# A nanobody against the sulfur carrier subunit of molybdopterin synthase

The surface this nanobody covers is an exposed, glutamate-rich strand and the helix beside it, on the molybdopterin synthase sulfur carrier subunit from TACK group archaea. All structures and binding outcomes here are computed predictions, not measurements.

Target sequence: MMKIKVKFFALIRELAGTKEIEIECREGMKISDLLRELTNTLPDKFREYVFEGSEVSKSLIILVNGKGISEMKGLETELKDSDEIALLPPVSGG

Starting nanobody: QVQLVESGGGLVQPGRSLRLSCAASGYTLRGYNDAWYRQAPGKQRELVASIQSSGTLIYADSVKGRFTISRDNGKNTVYLQMNSLKPEDTAVYYCNVDNQKYWGQGTQVTVSS

A model of the two together, with the target as the first chain:
Amino acid sequence: MMKIKVKFFALIRELAGTKEIEIECREGMKISDLLRELTNTLPDKFREYVFEGSEVSKSLIILVNGKGISEMKGLETELKDSDEIALLPPVSGG
Amino acid sequence: QVQLVESGGGLVQPGRSLRLSCAASGYTLRGYNDAWYRQAPGKQRELVASIQSSGTLIYADSVKGRFTISRDNGKNTVYLQMNSLKPEDTAVYYCNVDNQKYWGQGTQVTVSS
């Protein structure tokens, strides 16, 4: 089992109803799996922000230990023990 | 048809422990997501802990290391072991079964000197 920390920022923190959580999960979990687990647990408005229909919102910013997943394998990025995941809204300031 | 019977709440001093139980009936729950939520007066209901059908465990940061969620498949019961209780843990605790579909009526936990 791995331990992963997920932090929610700005509007996403309000939608999630908490600023951070700890997840204990199997090795091999990917970002896509993590988002599914979170939307099955957190309030409906969190799910509605994270997903546009059946697809993860392109505007959601996801960092793994401070690095954007677009610089990794995107939603297929595999999580490792002690990873810190950050979910942020777009940074455009508006 | 699904019935949830919560127990284990009460008044305790800071630093003590309580174990909450939620016995589900009316369905054999396999492959479902189950959770404990809590709501303090004047605050929104918040996730405390969840056990997912995948076996993934989710804990609010405020309770990690102190609370443990578990399930006994033989008894169709979900537990919340609450150690090192603090006044901030005072709330009504709600059992949730089947991914937010079924809710118990809540059990009061009060942590006070």
């Amino acid at each position: 089992m791995m331990k992963i920390k997920v932090k929610f920022f700005a509007l996403i923190r309000e939608l999630a109803g908490t600023k951070e959580i700890e997840i204990e999960c199997r090795e091999g979990m990917k970002i896509s799996d993590l988002l599914r687990e979170l939307t099955n647990t957190l309030p409906d408005k969190f799910r509605e922000y994270v997903f546009e229909g059946s697809e993860v919102s392109k505007s959601l910013i996801i960092l793994v230990n401070g690095k954007g997943i677009s610089e990794m394998k995107g939603l297929e990025t595999e999580l490792k023990d002690s990873d810190e995941i950050a979910l942020l809204p777009p940074v455009s300031g508006g | 048809q699904v019935q949830l019977v919560e127990s284990g709440g009460g008044l305790v001093q800071p630093g003590r422990s309580l174990r909450l139980s939620c016995a589900a009936s009316g369905y054999t729950l396999r492959g479902y997501n189950d959770a404990w939520y809590r709501q303090a007066p004047g605050k929104q209901r918040e996730l405390v802990a969840s056990i997912q059908s995948s076996g993934t465990l989710i804990y609010a940061d405020s309770v990690k290391g102190r609370f443990t969620i578990s399930r006994d498949n033989g008894k169709n019961t979900v537990y919340l072991q609450m150690n090192s209780l603090k006044p901030e843990d005072t709330a009504v605790y709600y059992c949730n079964v089947d991914n937010q579909k079924y809710w118990g009526q809540g059990t009061q936990v009060t942590v006070s000197s």

Numbering runs sequentially along each chain, without an antibody scheme. At the start, the backbones of binder L57, Y59 and D61 pair with target strand residues E24, E22 and E20. Binder I58 lies between strand and helix, while binder Y37, Q52, S54, N99 and Q100 meet the helix. Each design is built on the best so far, called the parent, and compared with it. Substitutions are always in the binder.

## CDR2 and its neighbours along the helix

The first design substitutes N to Y at position 33 and S to Y at position 54, and its predicted grip is far looser than the parent's. In CDR1, N33 only grazes target N40, whereas S54 in CDR2 hydrogen bonds to target E37 and, through its backbone, to R26. The variant has no reliable placement, so crowding by either ring is only an inference.

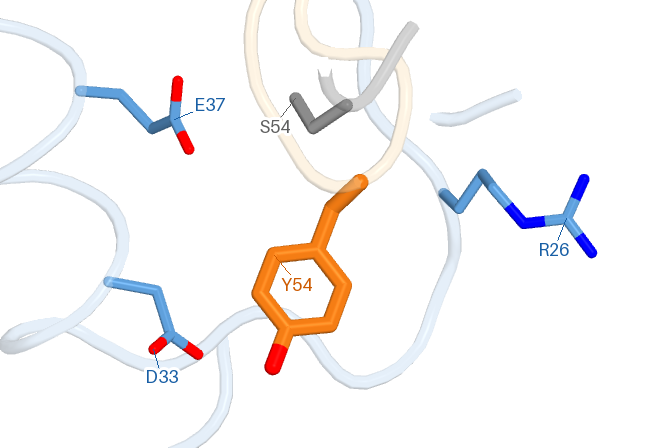
S to Y at position 54 is shown near target R26, D33 and E37, with the old side chain gray, the new one orange and target residues blue. Throughout, dashed lines are the polar contacts of just the one model drawn; the discussion ignores those that don't recur across predictions.

When T to V at position 56 and Q to G at position 100 are introduced, the modelled complex is about as tight as before. Valine keeps threonine's contact with target E37 but not C25. Glycine gives up the hydrogen bonds from CDR3 to the backbone of target T41 and L42, so either these add little or valine offsets their loss. Neither substitution is kept.

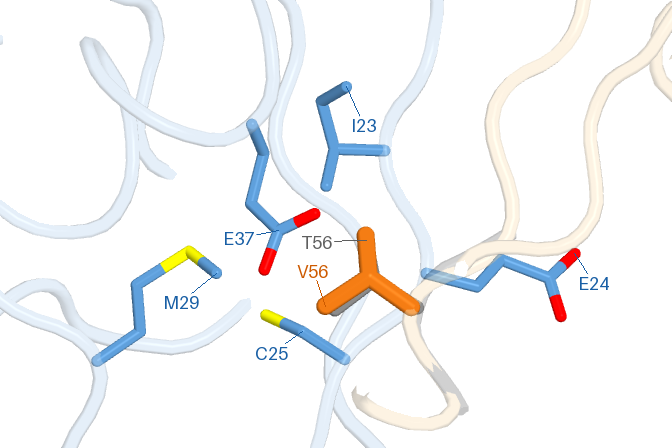
T to V at position 56 is shown with target C25, M29 and E37.

If the binder takes on S to D at position 54 and T to F at position 56, its engagement will likely be severely impaired. Both original residues touch target E37, and T56 also rests against C25. No dependable complex emerges. Aspartate may repel the glutamate, and phenylalanine may be too large for threonine's place.

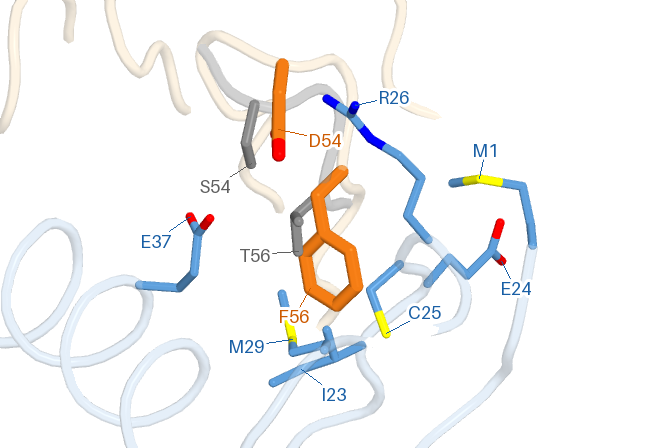
S to D at position 54 and T to F at position 56 are overlaid on the parent's pose near target C25, R26 and E37.

With S to T at position 54 and N to D at position 99, the predicted grip is essentially unchanged. Threonine retains a hydroxyl and the hydrogen bond to target E37, while aspartate lies against N40 as asparagine does. Binder Q52 shifts its hydrogen bond from target T41 to N40, and bonds to R26 and to the E20 and T41 backbones disappear. The parent stays.

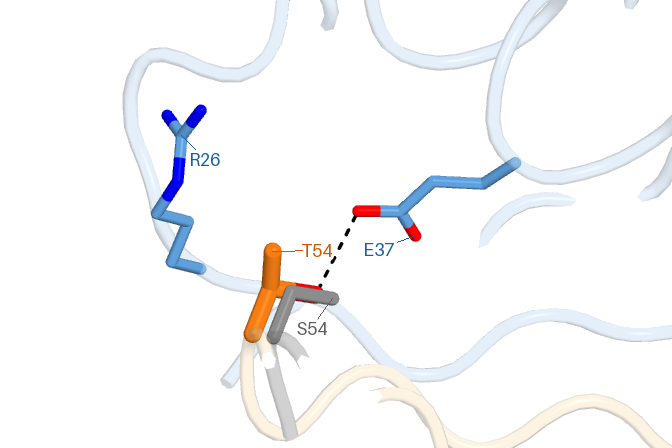
S to T at position 54 appears beside target R26 and E37.

## The strand edge and the end of the helix

When S to E at position 54 and I to W at position 58 are introduced, the computed complex is much weaker. In the parent, S54 bonds to target E37 and I58 nestles among I21, I23 and T41. The variant's position is uncertain. Plausibly, glutamate brings like charges together or tryptophan overfills the space between strand and helix.

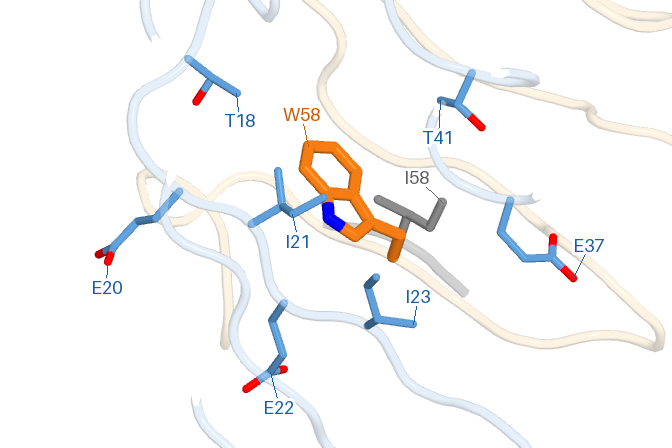
I to W at position 58 is overlaid on the parent's pose among target I21, I23 and T41.

If the binder carries T to S at position 56 and Y to D at position 59, engagement is expected to fall sharply. T56 ordinarily touches target C25 and E37, and Y59 pairs with the E22 backbone, but the variant finds no convincing fit. Serine removes a methyl group and aspartate adds negative charge beside an acidic strand; either could contribute.

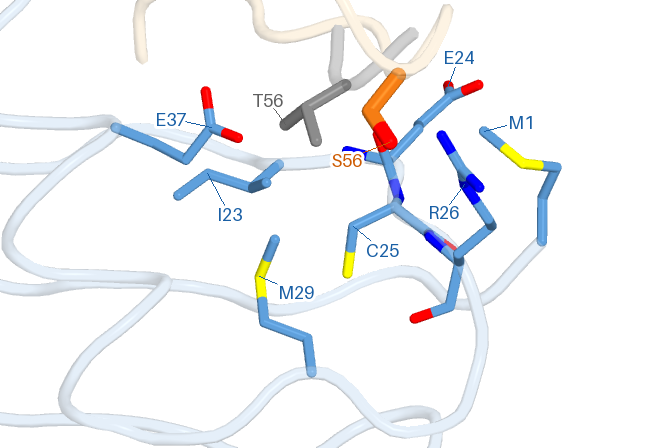
T to S at position 56 is laid onto the parent's pose near target C25 and E37.

The design with N to W at position 33 and N to Y at position 99 has a far looser predicted grip. Both asparagines sit by target N40, with N99 making the fuller contact. The replacements cannot be located reliably, though this polar end of the helix may lack room for large rings.

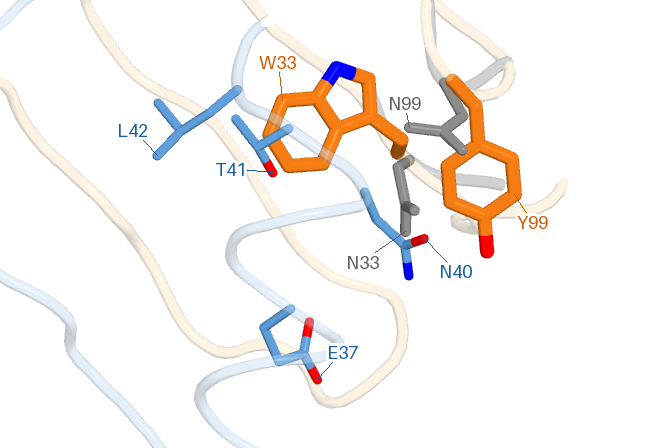
N to W at position 33 and N to Y at position 99 are overlaid on the parent's pose by target N40 and T41.

With L to G at position 57 and Y to F at position 59, the modelled complex is weaker. Backbone pairing with target E24 and E22 survives. Leucine's packing against E24 is lost, although F59 now touches that residue. Glycine's flexibility may make the paired strand costlier to hold in shape, but the missing tyrosine hydroxyl could also matter.

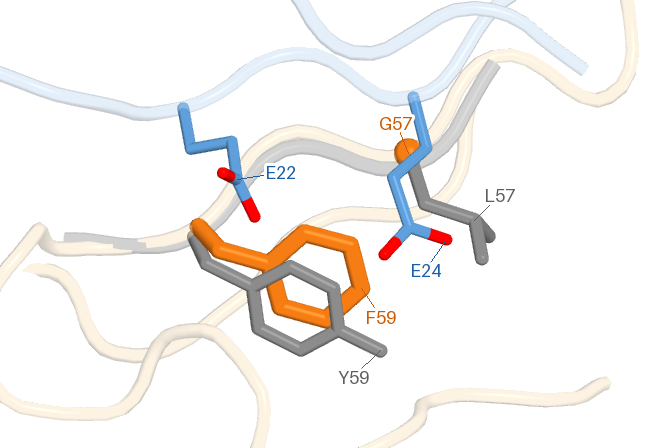
L to G at position 57 and Y to F at position 59 are shown with target E22 and E24.

Given S to Q at position 50 and S to H at position 54, engagement will likely be greatly reduced. S50 just brushes target T41, and S54 bonds to E37. The model settles on no trustworthy arrangement, perhaps because these serines occupy spaces too narrow for larger side chains.

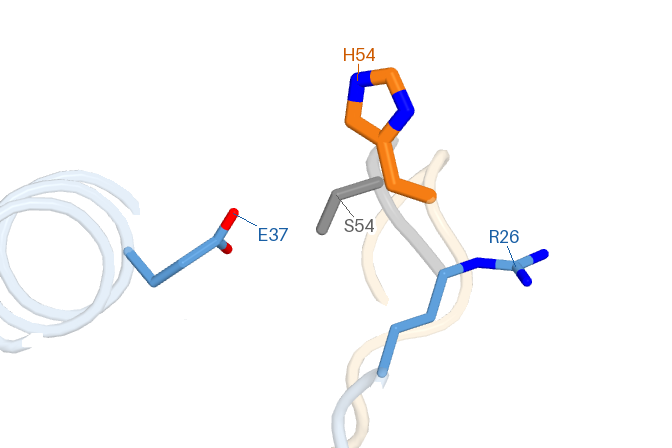
S to H at position 54 is drawn with target R26 and E37.

The predicted grip with L to Q at position 57 and N to L at position 99 is much looser. The parent's L57 lies along target E24 and its N99 against N40, while the variant's contacts are unresolved. Glutamine may cover the glutamate's carbon chain less well, and leucine may suit the polar helix end poorly.

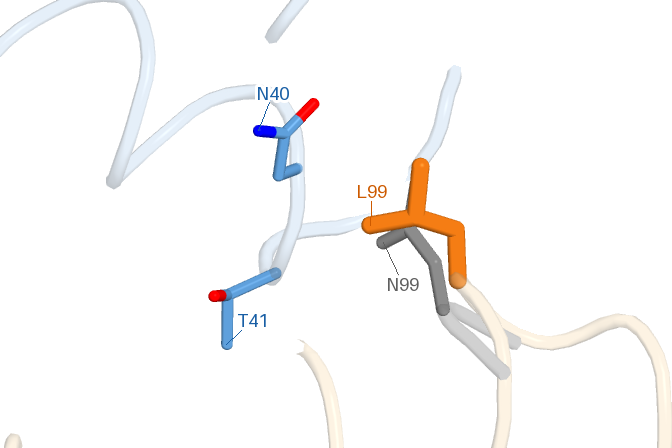
N to L at position 99 is laid onto the parent's pose beside target N40 and T41.

## The face between strand and helix

When Q to M at position 52 and I to M at position 58 are introduced, the predicted complex is tighter. Q52 touches target E37 and hydrogen bonds to T41; M52 instead lies across E37, N40 and T41. M58 keeps isoleucine's contacts with target I21, I23 and T41 and also reaches E37 and L38. Binder S50 gains a hydrogen bond to target T41, while binder L47 loses contact with it. Flexible, unbranched methionine seems to follow this surface well, although neither substitution is tested alone. This design becomes the parent.

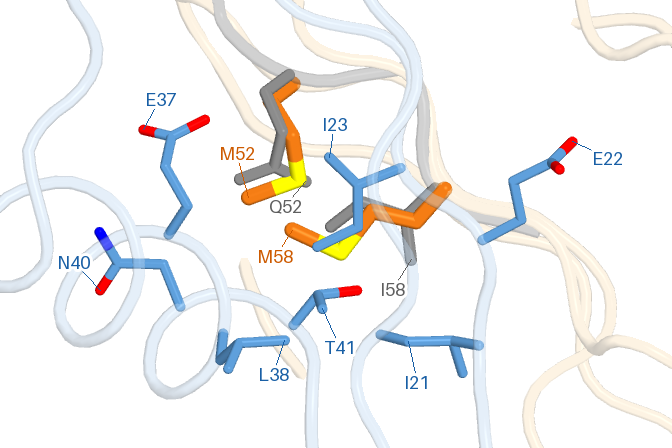
Q to M at position 52 and I to M at position 58 are shown with target I21, I23, E37, L38, N40 and T41.

If this parent takes on A to Y at position 35 and M to N at position 52, engagement will likely be badly impaired. A35 in CDR1 scarcely reaches target T41, and M52 spreads along the helix. No credible bound arrangement remains. Tyrosine may crowd the helix, and short, polar asparagine probably cannot reproduce methionine's packing.

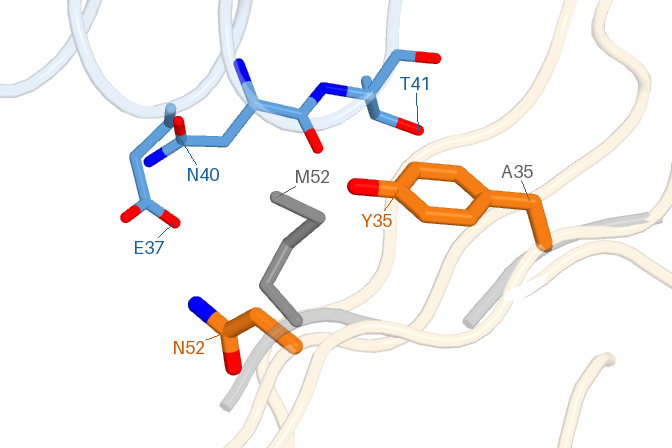
A to Y at position 35 and M to N at position 52 are overlaid on the parent's pose near target E37, N40 and T41.

## The loops around target E37 and N40

With D to N at position 34 and T to V at position 56, the predicted grip is tighter. Neither residue at position 34 contacts the target consistently. T56, which hydrogen bonds to target E37 in this parent, gives way to a valine that packs against it. Binder N33 gains a bond to the target N40 backbone, and binder N99 loses one to the T41 backbone. Removing a negative charge might help indirectly, but valine's earlier, neutral showing came with different partners, so credit cannot be divided. Both substitutions carry forward.

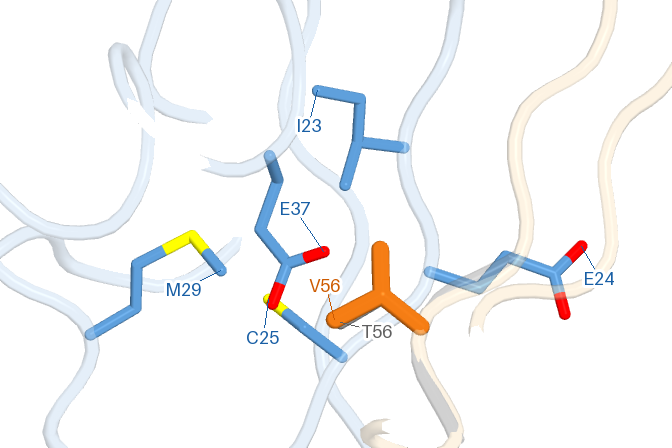
T to V at position 56 is drawn among target I23, C25, M29 and E37.

When N to H at position 33 and S to T at position 50 are introduced, the modelled complex is far weaker. In the parent, N33 hydrogen bonds to the target N40 backbone and S50 to target T41. The variant cannot be placed with confidence. Even modest extra bulk may disturb one of these closely fitted bonds.

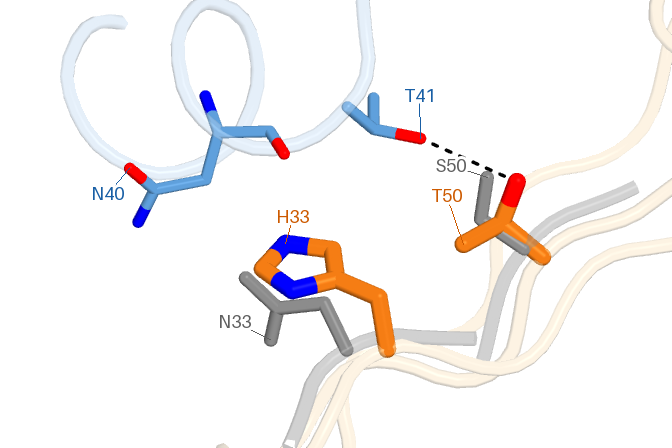
N to H at position 33 and S to T at position 50 appear beside target N40 and T41.

If the binder takes on Y to H at position 32 and N to S at position 99, its engagement will likely be enhanced. Position 32 makes no lasting target contact before or after. Serine keeps asparagine's contact with target N40 and adds a hydrogen bond to the L42 backbone, while binder N33 loses its bond to N40. A short hydroxyl side chain may suit the helix end, though histidine could contribute indirectly. This design is the new parent.

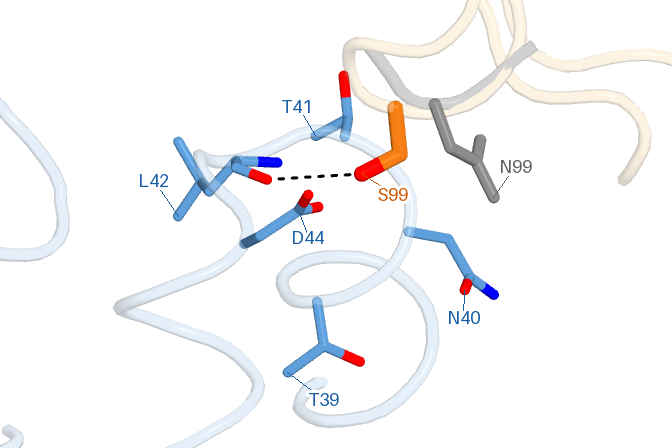
N to S at position 99 is shown with target N40, T41 and L42.

## CDR2 beside the acidic strand

The design with V to Y at position 56 and L to R at position 57 has a far looser predicted grip. Tyrosine leaves valine's partner, target E37, for C25, R26 and M29. Arginine keeps the backbone pairing with target E24 and replaces leucine's packing with a salt bridge. Among other shifts, binder N33 regains its bond to target N40, but binder M52 loses contact with N40 and binder K64 loses a salt bridge to target E22. The new contacts apparently fail to repay those displaced.

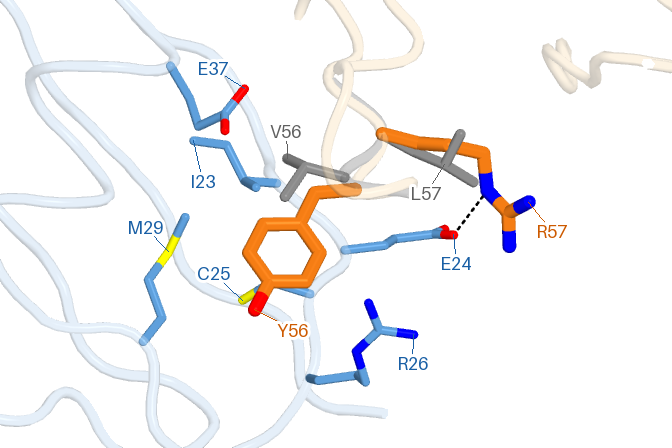
V to Y at position 56 and L to R at position 57 are shown with target E24, C25, R26, M29 and E37.

With S to K at position 54 and Y to H at position 59, the computed complex is much weaker. Lysine loses serine's hydrogen bond to target E37 and, despite its opposite charge, only skims that residue, along with R26. Histidine preserves the backbone pairing with target E22. Binder S99 gains a bond to the target N40 backbone, but S50 and M52 lose packing against target T41 and E37 respectively, suggesting a poorer seat on the helix.

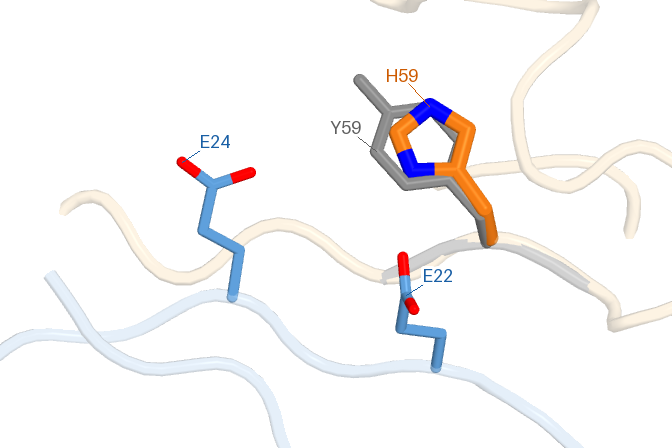
Y to H at position 59 is drawn beside target E22 and E24.

## The whole interface

The best design carries H32, N34, M52, V56, M58 and S99, and is predicted to bind far better than the starting nanobody, with a confidently modelled interface.

Final sequence: QVQLVESGGGLVQPGRSLRLSCAASGYTLRGHNNAWYRQAPGKQRELVASIMSSGVLMYADSVKGRFTISRDNGKNTVYLQMNSLKPEDTAVYYCNVDSQKYWGQGTQVTVSS

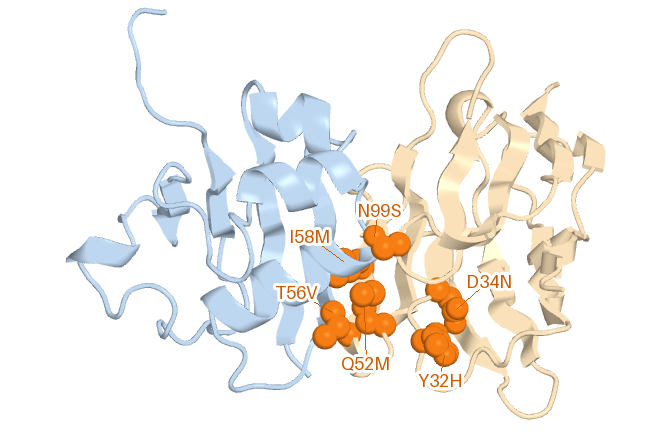
The final complex shows the target in pale blue and the binder in pale orange, with side chains that differ from the start as orange spheres.

The predictions favor a binder that pairs its backbone with the target strand through positions 57, 59 and 61, keeping leucine at 57 and tyrosine at 59. They favor flexible, nonpolar methionine at 52 and 58, covering the helix and the space beside it, and compact valine at 56. Around the helix they prefer small polar residues: serine at 50 and 99, serine or threonine at 54, and asparagine at 33. Binder Y37 and Q100 add hydrogen bonds to the target T41 backbone.

Because substitutions come in pairs, these individual preferences remain inferences. The predictions disfavor designs with aromatic bulk at 33, 35, 54, 56, 58 or 99, larger residues at 50, or either charge at 54. Positive charge near the target's glutamates brings no predicted gain in the designs that add it; close packing and short hydrogen-bonding side chains fare better.